# Tuning a minibinder against a bacterial DUF5615 domain-containing protein

Target sequence: MLPPLVADIDIAVSVIQFLRAQGVDVVAGREESWNRYEDRDILREAYAMNRFVLTHDSDFGTLAVHEGQTITGIIHLRPGNRPSSEVIANLQVLLNTEIDWTPPLIVVCESGKPPRLRRLTAIDI

Starting minibinder, 65 residues: MPLTIREVNRLARERGEDLDIRFMVAPDGSTYMLIELLRSGEKFAYRRLPSGEYVRVSVSELPPQ

Folding the sequences together gives this model.
Amino acid sequence: MLPPLVADIDIAVSVIQFLRAQGVDVVAGREESWNRYEDRDILREAYAMNRFVLTHDSDFGTLAVHEGQTITGIIHLRPGNRPSSEVIANLQVLLNTEIDWTPPLIVVCESGKPPRLRRLTAIDI
Amino acid sequence: MPLTIREVNRLARERGEDLDIRFMVAPDGSTYMLIELLRSGEKFAYRRLPSGEYVRVSVSELPPQ
């Protein structure tokens, strides 16, 4: 089961509906007043809620890894610009993979490949 | 004694090293996991048993990428 999510505004409605039908707890940025939020703001909000950010945008990973922004986690779905059925198929692979979701964690879910994880070990207090 | 995945996670936390974790599937359907400590470059390889448990294997046993 996936952890509770914040879906970035680039995540399609049909993908959000699929996840909710699977029992995943999703806060959708497109249903919030977040269409003017920067990626940092989305990560900050998600961290306050102890939620992973679900996104097609690589910039979230860059903020966490390169700039050291504190996160609960990121699920980076690649590629973007694909039919929702393809994105859903990639998510089904992720749902069927046994993963230790202990924060902080970055998961890259790329079409046609097993997931790749980066576990961040920086001490957060 | 070979390090378990839990012990590798603890080691990474103690050292402040991020982990890279990759899953690989062999042609026979066997699942493997490779863990790399990103500061030191140390690698730990595991094969997934039918029980769902992982046992440590040599990095040379991993399927080709």

The site centres on the target's strand from R116 to R119, flanked by loops that include T97 to D100, T102, P114, P115, L120 and T121. The binder lays its first strand alongside, with backbone hydrogen bonds from L19 to target R119 and from I21 to target L117. Binder F23 also rests against L117, and L38 against R118. Salt bridges join binder D18, D20 and R48 to target R118, R116 and E98, respectively.

All structures and outcomes here are model predictions, and none has been checked by experiment. Each design is built on and compared with the baseline, the best design up to that point.

## Around target R118 and R119

With N9A, in the binder's first helix, the modelled interface deteriorates. The asparagine only grazes target R119, and alanine makes no lasting contact at all. Even a marginal polar group may be useful beside that arginine.

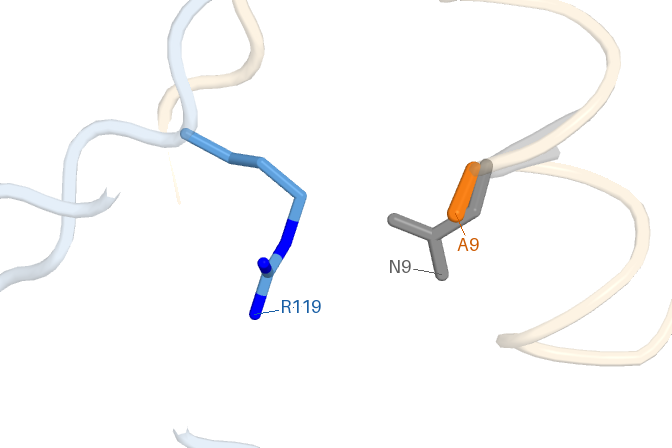
N9A near target R119, with the old side chain in gray, the new one in orange and target residues in blue. Here and below, any dashes link polar atoms that lie close in one sampled model; the description keeps to bonds found in a majority of the models.

L38K, in a binder loop, makes the modelled interface deteriorate sharply. Leucine lies against target R118, whereas lysine hardly reaches it, and binder D20 loses its salt bridge to R116. A likely cause is the exchange of a nonpolar neighbour for a positive charge next to an arginine-rich strand.

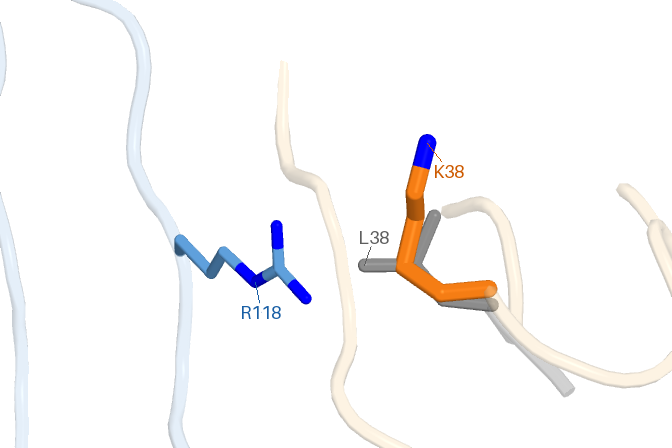
L38K beside target R118.

The combination L19H + S30T + L37F improves the modelled interface and becomes the baseline. Histidine keeps the leucine's backbone hydrogen bond and packing with target R119, while positions 30 and 37, on the second strand, have no steady target contact before or after.

The contacts shift elsewhere. The binder helix engages, with I5 against target E98, N9 against D100 and R13 in a salt bridge with D100. Meanwhile the D18–R118 and D20–R116 salt bridges go, as does the contact of F23 with L117. The helix contacts may outweigh these losses, but no single replacement can be given the credit.

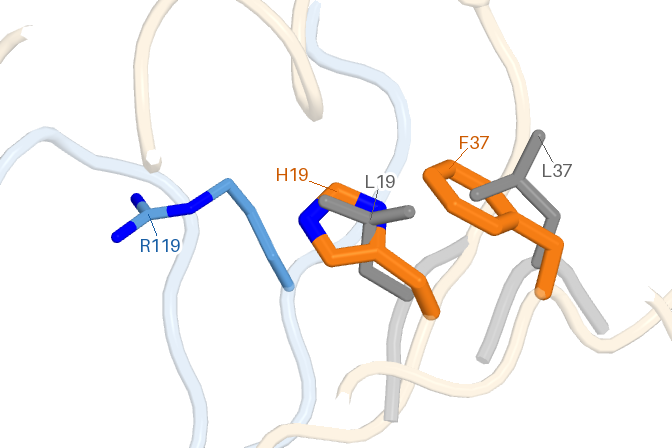
L19H and L37F, shown with target R119.

## The paired strand and its neighbours

V25P improves the modelled interface again and is carried forward. Valine, further along the binder's first strand, has no steady partner, but proline settles against target P114. The two rings plausibly extend the nonpolar contact at this end of the site.

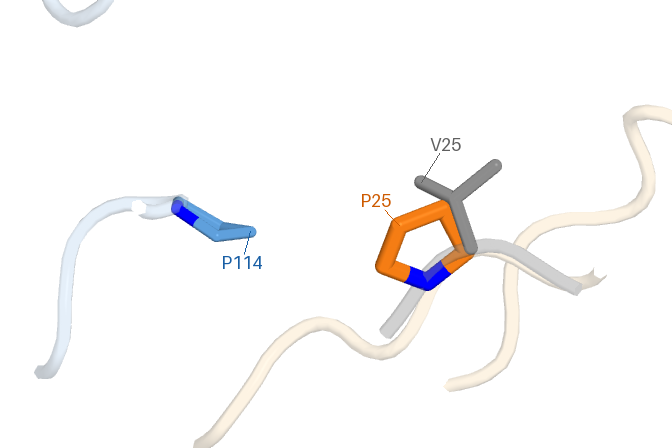
V25P beside target P114.

On this baseline, F23Q causes a large deterioration of the modelled interface. The phenylalanine now lies against target T97, whereas glutamine only brushes P114, and binder P25 loses its own contact with P114. The aromatic ring seems to help seat this whole stretch of strand.

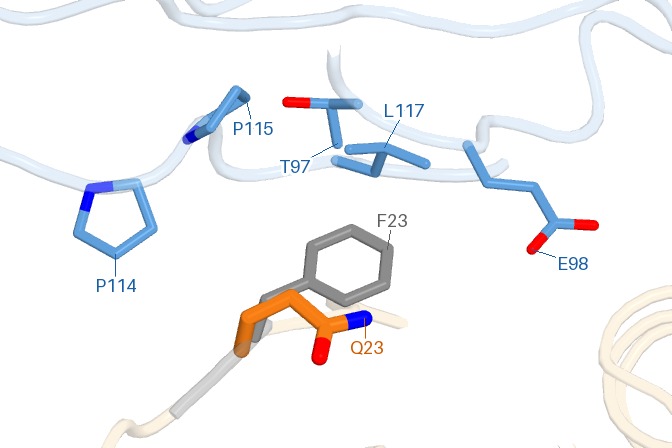
F23Q among target T97, E98, P114, P115 and L117.

The modelled interface also deteriorates with I21W. Tryptophan keeps the backbone hydrogen bond and packing with target L117 and reaches R119 as well. Binder N9 gains contacts with D100 and R119, but R13 loses its D100 salt bridge and its contact with T102. The bulky ring may disturb the way the helix sits.

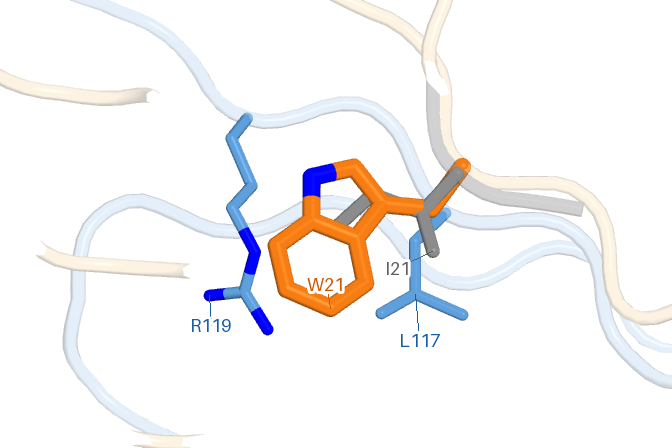
I21W with target L117 and R119.

I5F leaves the modelled interface essentially unchanged, so the baseline keeps isoleucine. In the helix, I5 touches target E98, and phenylalanine spreads over E98, I99 and D100. There appears to be room for a larger side chain, without any reward for it.

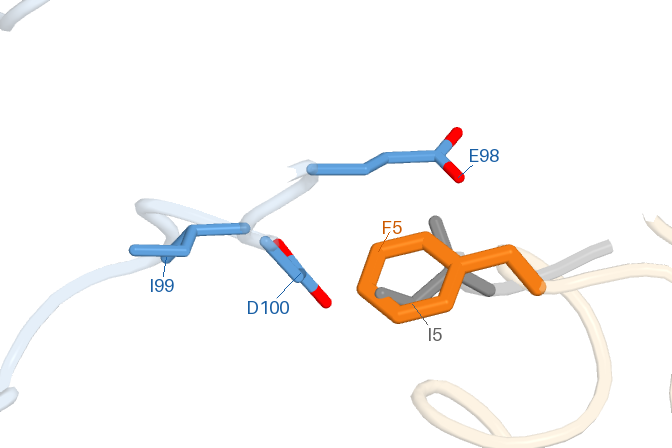
I5F against target E98, I99 and D100.

With H19D, the modelled interface deteriorates. Aspartate preserves the histidine's contacts with target R119 and adds a salt bridge, and binder I21 now touches R119 too. However, I5 leaves E98, R13 stops lying against R119 and F23 leaves T97. The new charge pair apparently fails to make up for looser packing elsewhere.

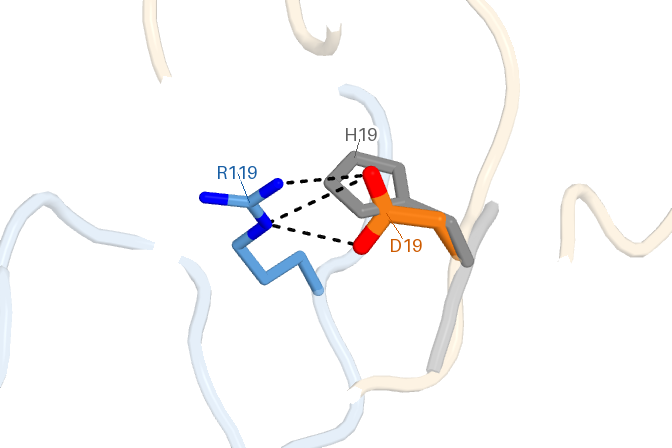
H19D beside target R119.

## The helix and the loop that follows it

R13L + E17D + D20Y makes the modelled interface deteriorate severely. Binder R13 bridges to target D100 and lies against T102 and R119, while leucine keeps only the R119 contact. Position 17 skims T121 with either acid. D20, which in this baseline pairs with R116 and R118, gives way to a tyrosine that hydrogen-bonds to R118 and rests on it.

Binder D18 regains its salt bridge with R118, but L38 loses contact with that arginine. Giving up charge pairs in both the helix and the strand is a plausible cost, though this design cannot separate the effects.

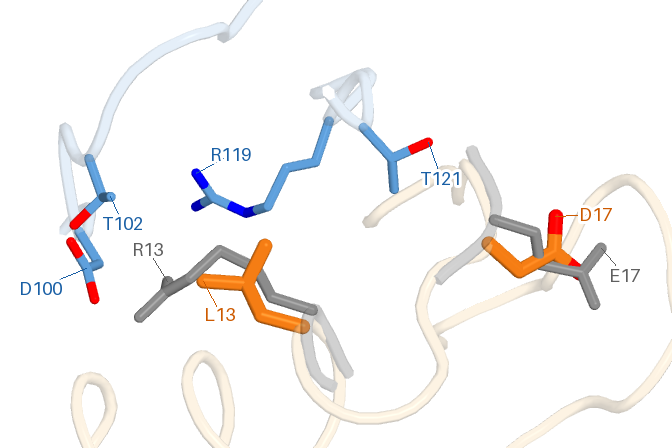
R13L and E17D with target D100, T102, R119 and T121.

A large deterioration of the modelled interface follows N9I. By now the asparagine sits against target D100 and hydrogen-bonds to R119. With isoleucine, the model cannot place the binder reliably, so there are no new contacts to interpret. Alanine and isoleucine both lack a hydrogen-bonding side chain, which suggests that this spot between opposite charges prefers a polar residue.

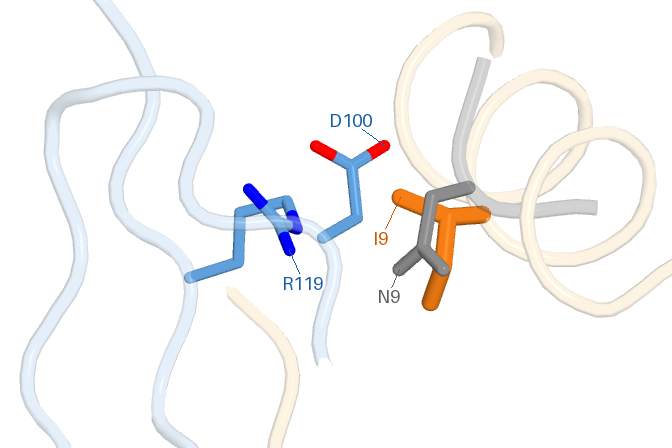
N9I with target D100 and R119.

Under R13E, the modelled interface deteriorates sharply. Glutamate turns an unfavorable closeness to target R119 into a salt bridge, but gives up the arginine's contacts with D100 and T102. Binder N9 picks up contacts with D100 and R119, while F23 loses T97. Pairing with D100 seems to matter more than relieving repulsion from R119, and an acid here may itself be repelled by D100.

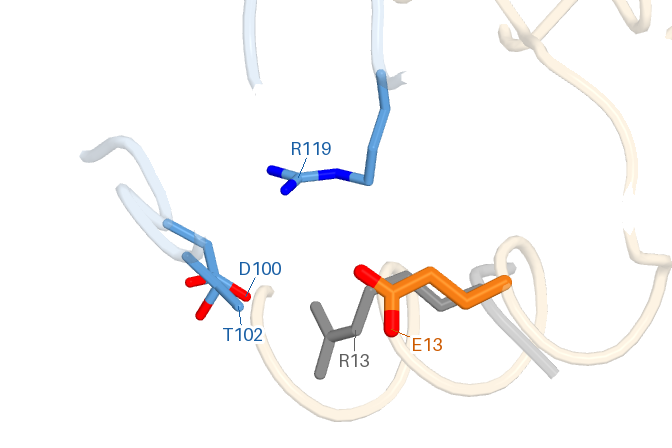
R13E among target D100, T102 and R119.

D18T makes no appreciable difference to the modelled interface and is not kept. The aspartate, in the binder loop before the first strand, lies against target L120 and hydrogen-bonds with T121. Threonine keeps L120 and a hydrogen bond to the T121 backbone, and adds contact with R118 and hydrogen bonds to D124. Either small polar residue seems to serve.

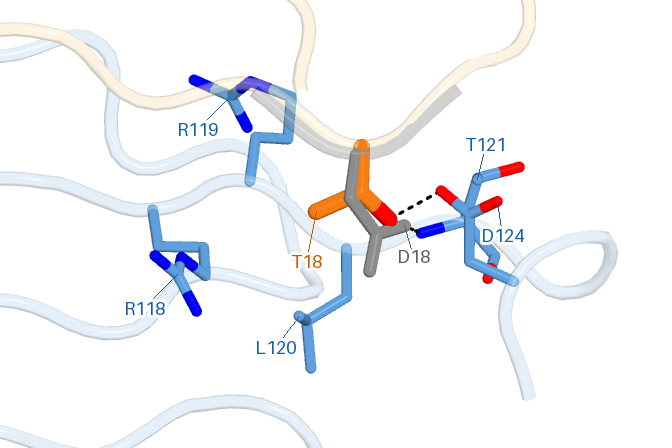
D18T with target R118, R119, L120, T121 and D124.

For R13L + E17D + F23T, the modelled interface deteriorates greatly. No dependable binding arrangement emerges, so the new side chains cannot be assigned partners. The design removes both the arginine that pairs with target D100 and the ring that rests on T97, and the blame cannot be divided among its replacements.

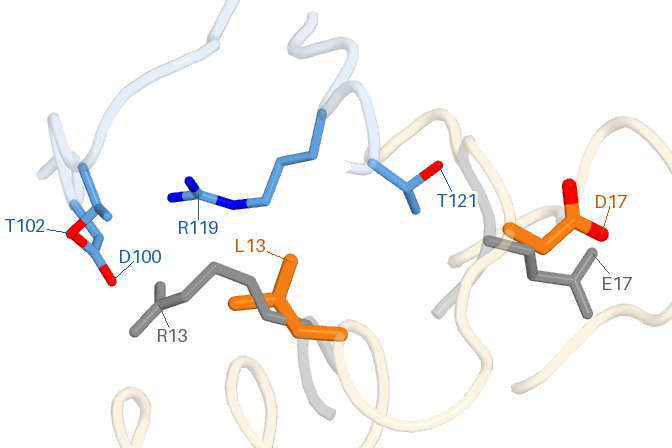
R13L and E17D near target D100, T102, R119 and T121.

R13L alone makes the modelled interface deteriorate, though less than either combination containing it. Leucine stays against target R119 but loses D100 and T102, and the contacts binder N9 gains with D100 and R119 do not appear to compensate. Together with R13E, this supports a long, positive side chain here. It also implies that the accompanying replacements add to the damage in both combinations.

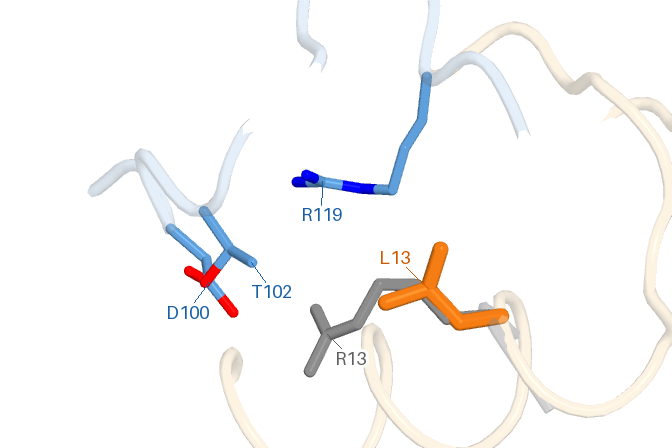
R13L with target D100, T102 and R119.

## Facing target L117 and D100

With I21M, the modelled interface deteriorates steeply. Methionine keeps the isoleucine's backbone hydrogen bond and packing with target L117, so the contacts do not explain the result. Isoleucine's compact, branched shape may fit better than either this flexible chain or the bulky tryptophan.

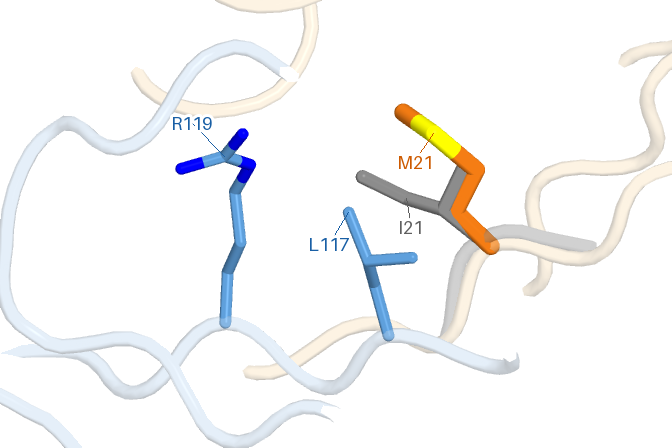
I21M with target L117 and R119.

R6H improves the modelled interface and joins the baseline. The arginine, on the binder helix, makes only glancing contact with target D100, whereas histidine lies against it and forms a hydrogen bond. Binder I5 also gains contact with I99, and F23 returns to L117. The shorter, stiffer side chain may let the helix settle more snugly on this loop.

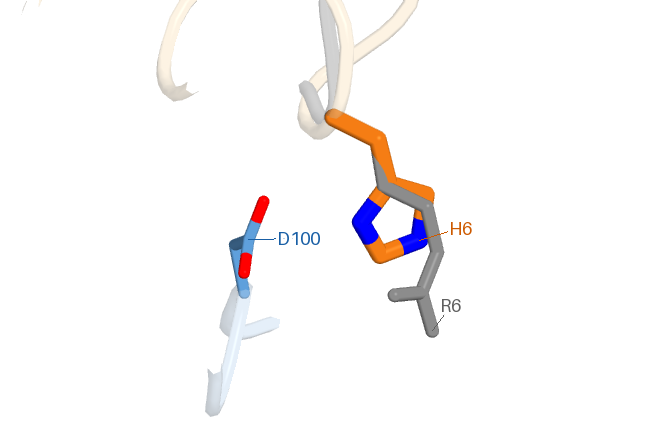
R6H beside target D100.

Against this baseline, the modelled interface deteriorates with F23M. Phenylalanine spans target T97 and L117, while methionine merely brushes P114 and P115. Glutamine also loses the ring's packing, so the position probably needs a broad, flat surface, and hydrophobicity alone is not enough.

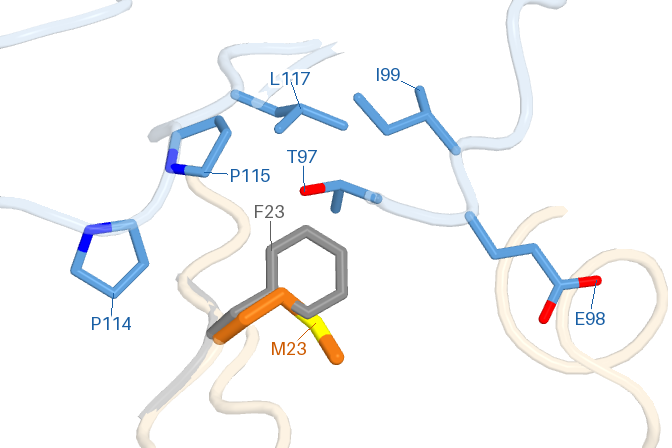
F23M among target T97, E98, I99, P114, P115 and L117.

I21T likewise makes the modelled interface deteriorate. Threonine keeps the backbone hydrogen bond and packing with target L117. Binder N9 gains contacts with D100 and R119, but I5 loses I99 and R13 loses its D100 salt bridge. Threonine is branched like isoleucine but smaller and polar, so the three replacements at this position suggest that size, shape and nonpolar character all count.

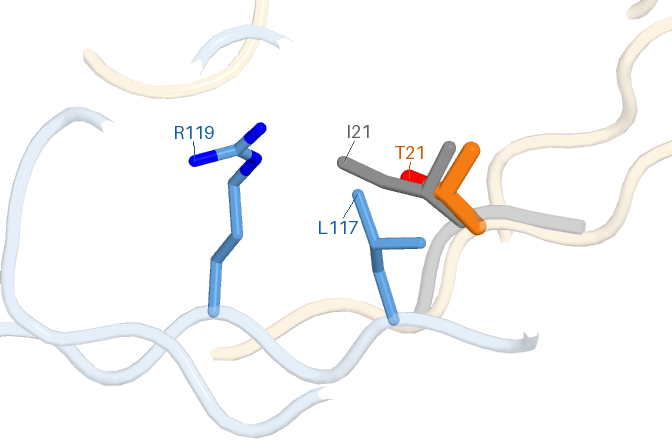
I21T with target L117 and R119.

## The assembled interface

The best design overall carries R6H + L19H + V25P + S30T + L37F. Its modelled interface is greatly improved over the start and is predicted with confidence.

Final sequence: MPLTIHEVNRLARERGEDHDIRFMPAPDGTTYMLIEFLRSGEKFAYRRLPSGEYVRVSVSELPPQ

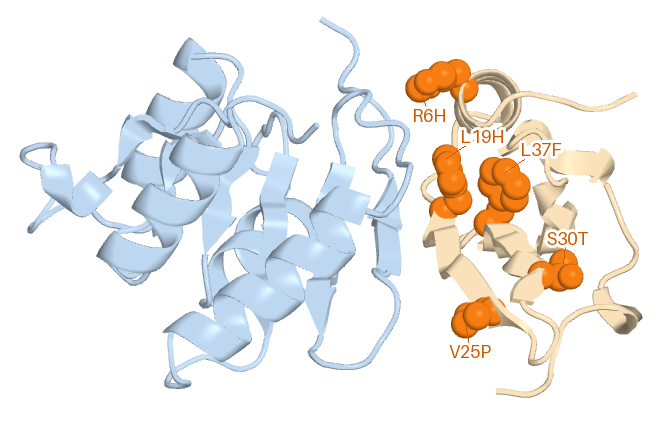
The whole final complex, with the target in pale blue, the binder in pale orange and side chains that differ from the start as orange spheres.

The predictions favor a binder strand that pairs with target L117 and R119 through the backbone of positions 21 and 19. Along it, they favor isoleucine at 21, an aromatic ring at 23 across T97 and L117, and proline at 25 against P114. On the helix, they favor H6 hydrogen-bonded to target D100, a polar N9 between D100 and R119, and R13 for its salt bridge to D100.

Binder L38 suits the flank of target R118. D20 and R48 supply salt bridges to R118 and E98, although neither is tested on its own. Positions 5 and 18 are more forgiving, accepting phenylalanine and threonine, respectively.

The predictions argue against lysine at 38, nonpolar residues at 9, loss of the positive charge at 13, loss of the ring at 23, and bulkier, more flexible or polar residues at 21. They also disfavor acids at 13 or 19, where a new salt bridge to target R119 comes at the expense of other contacts.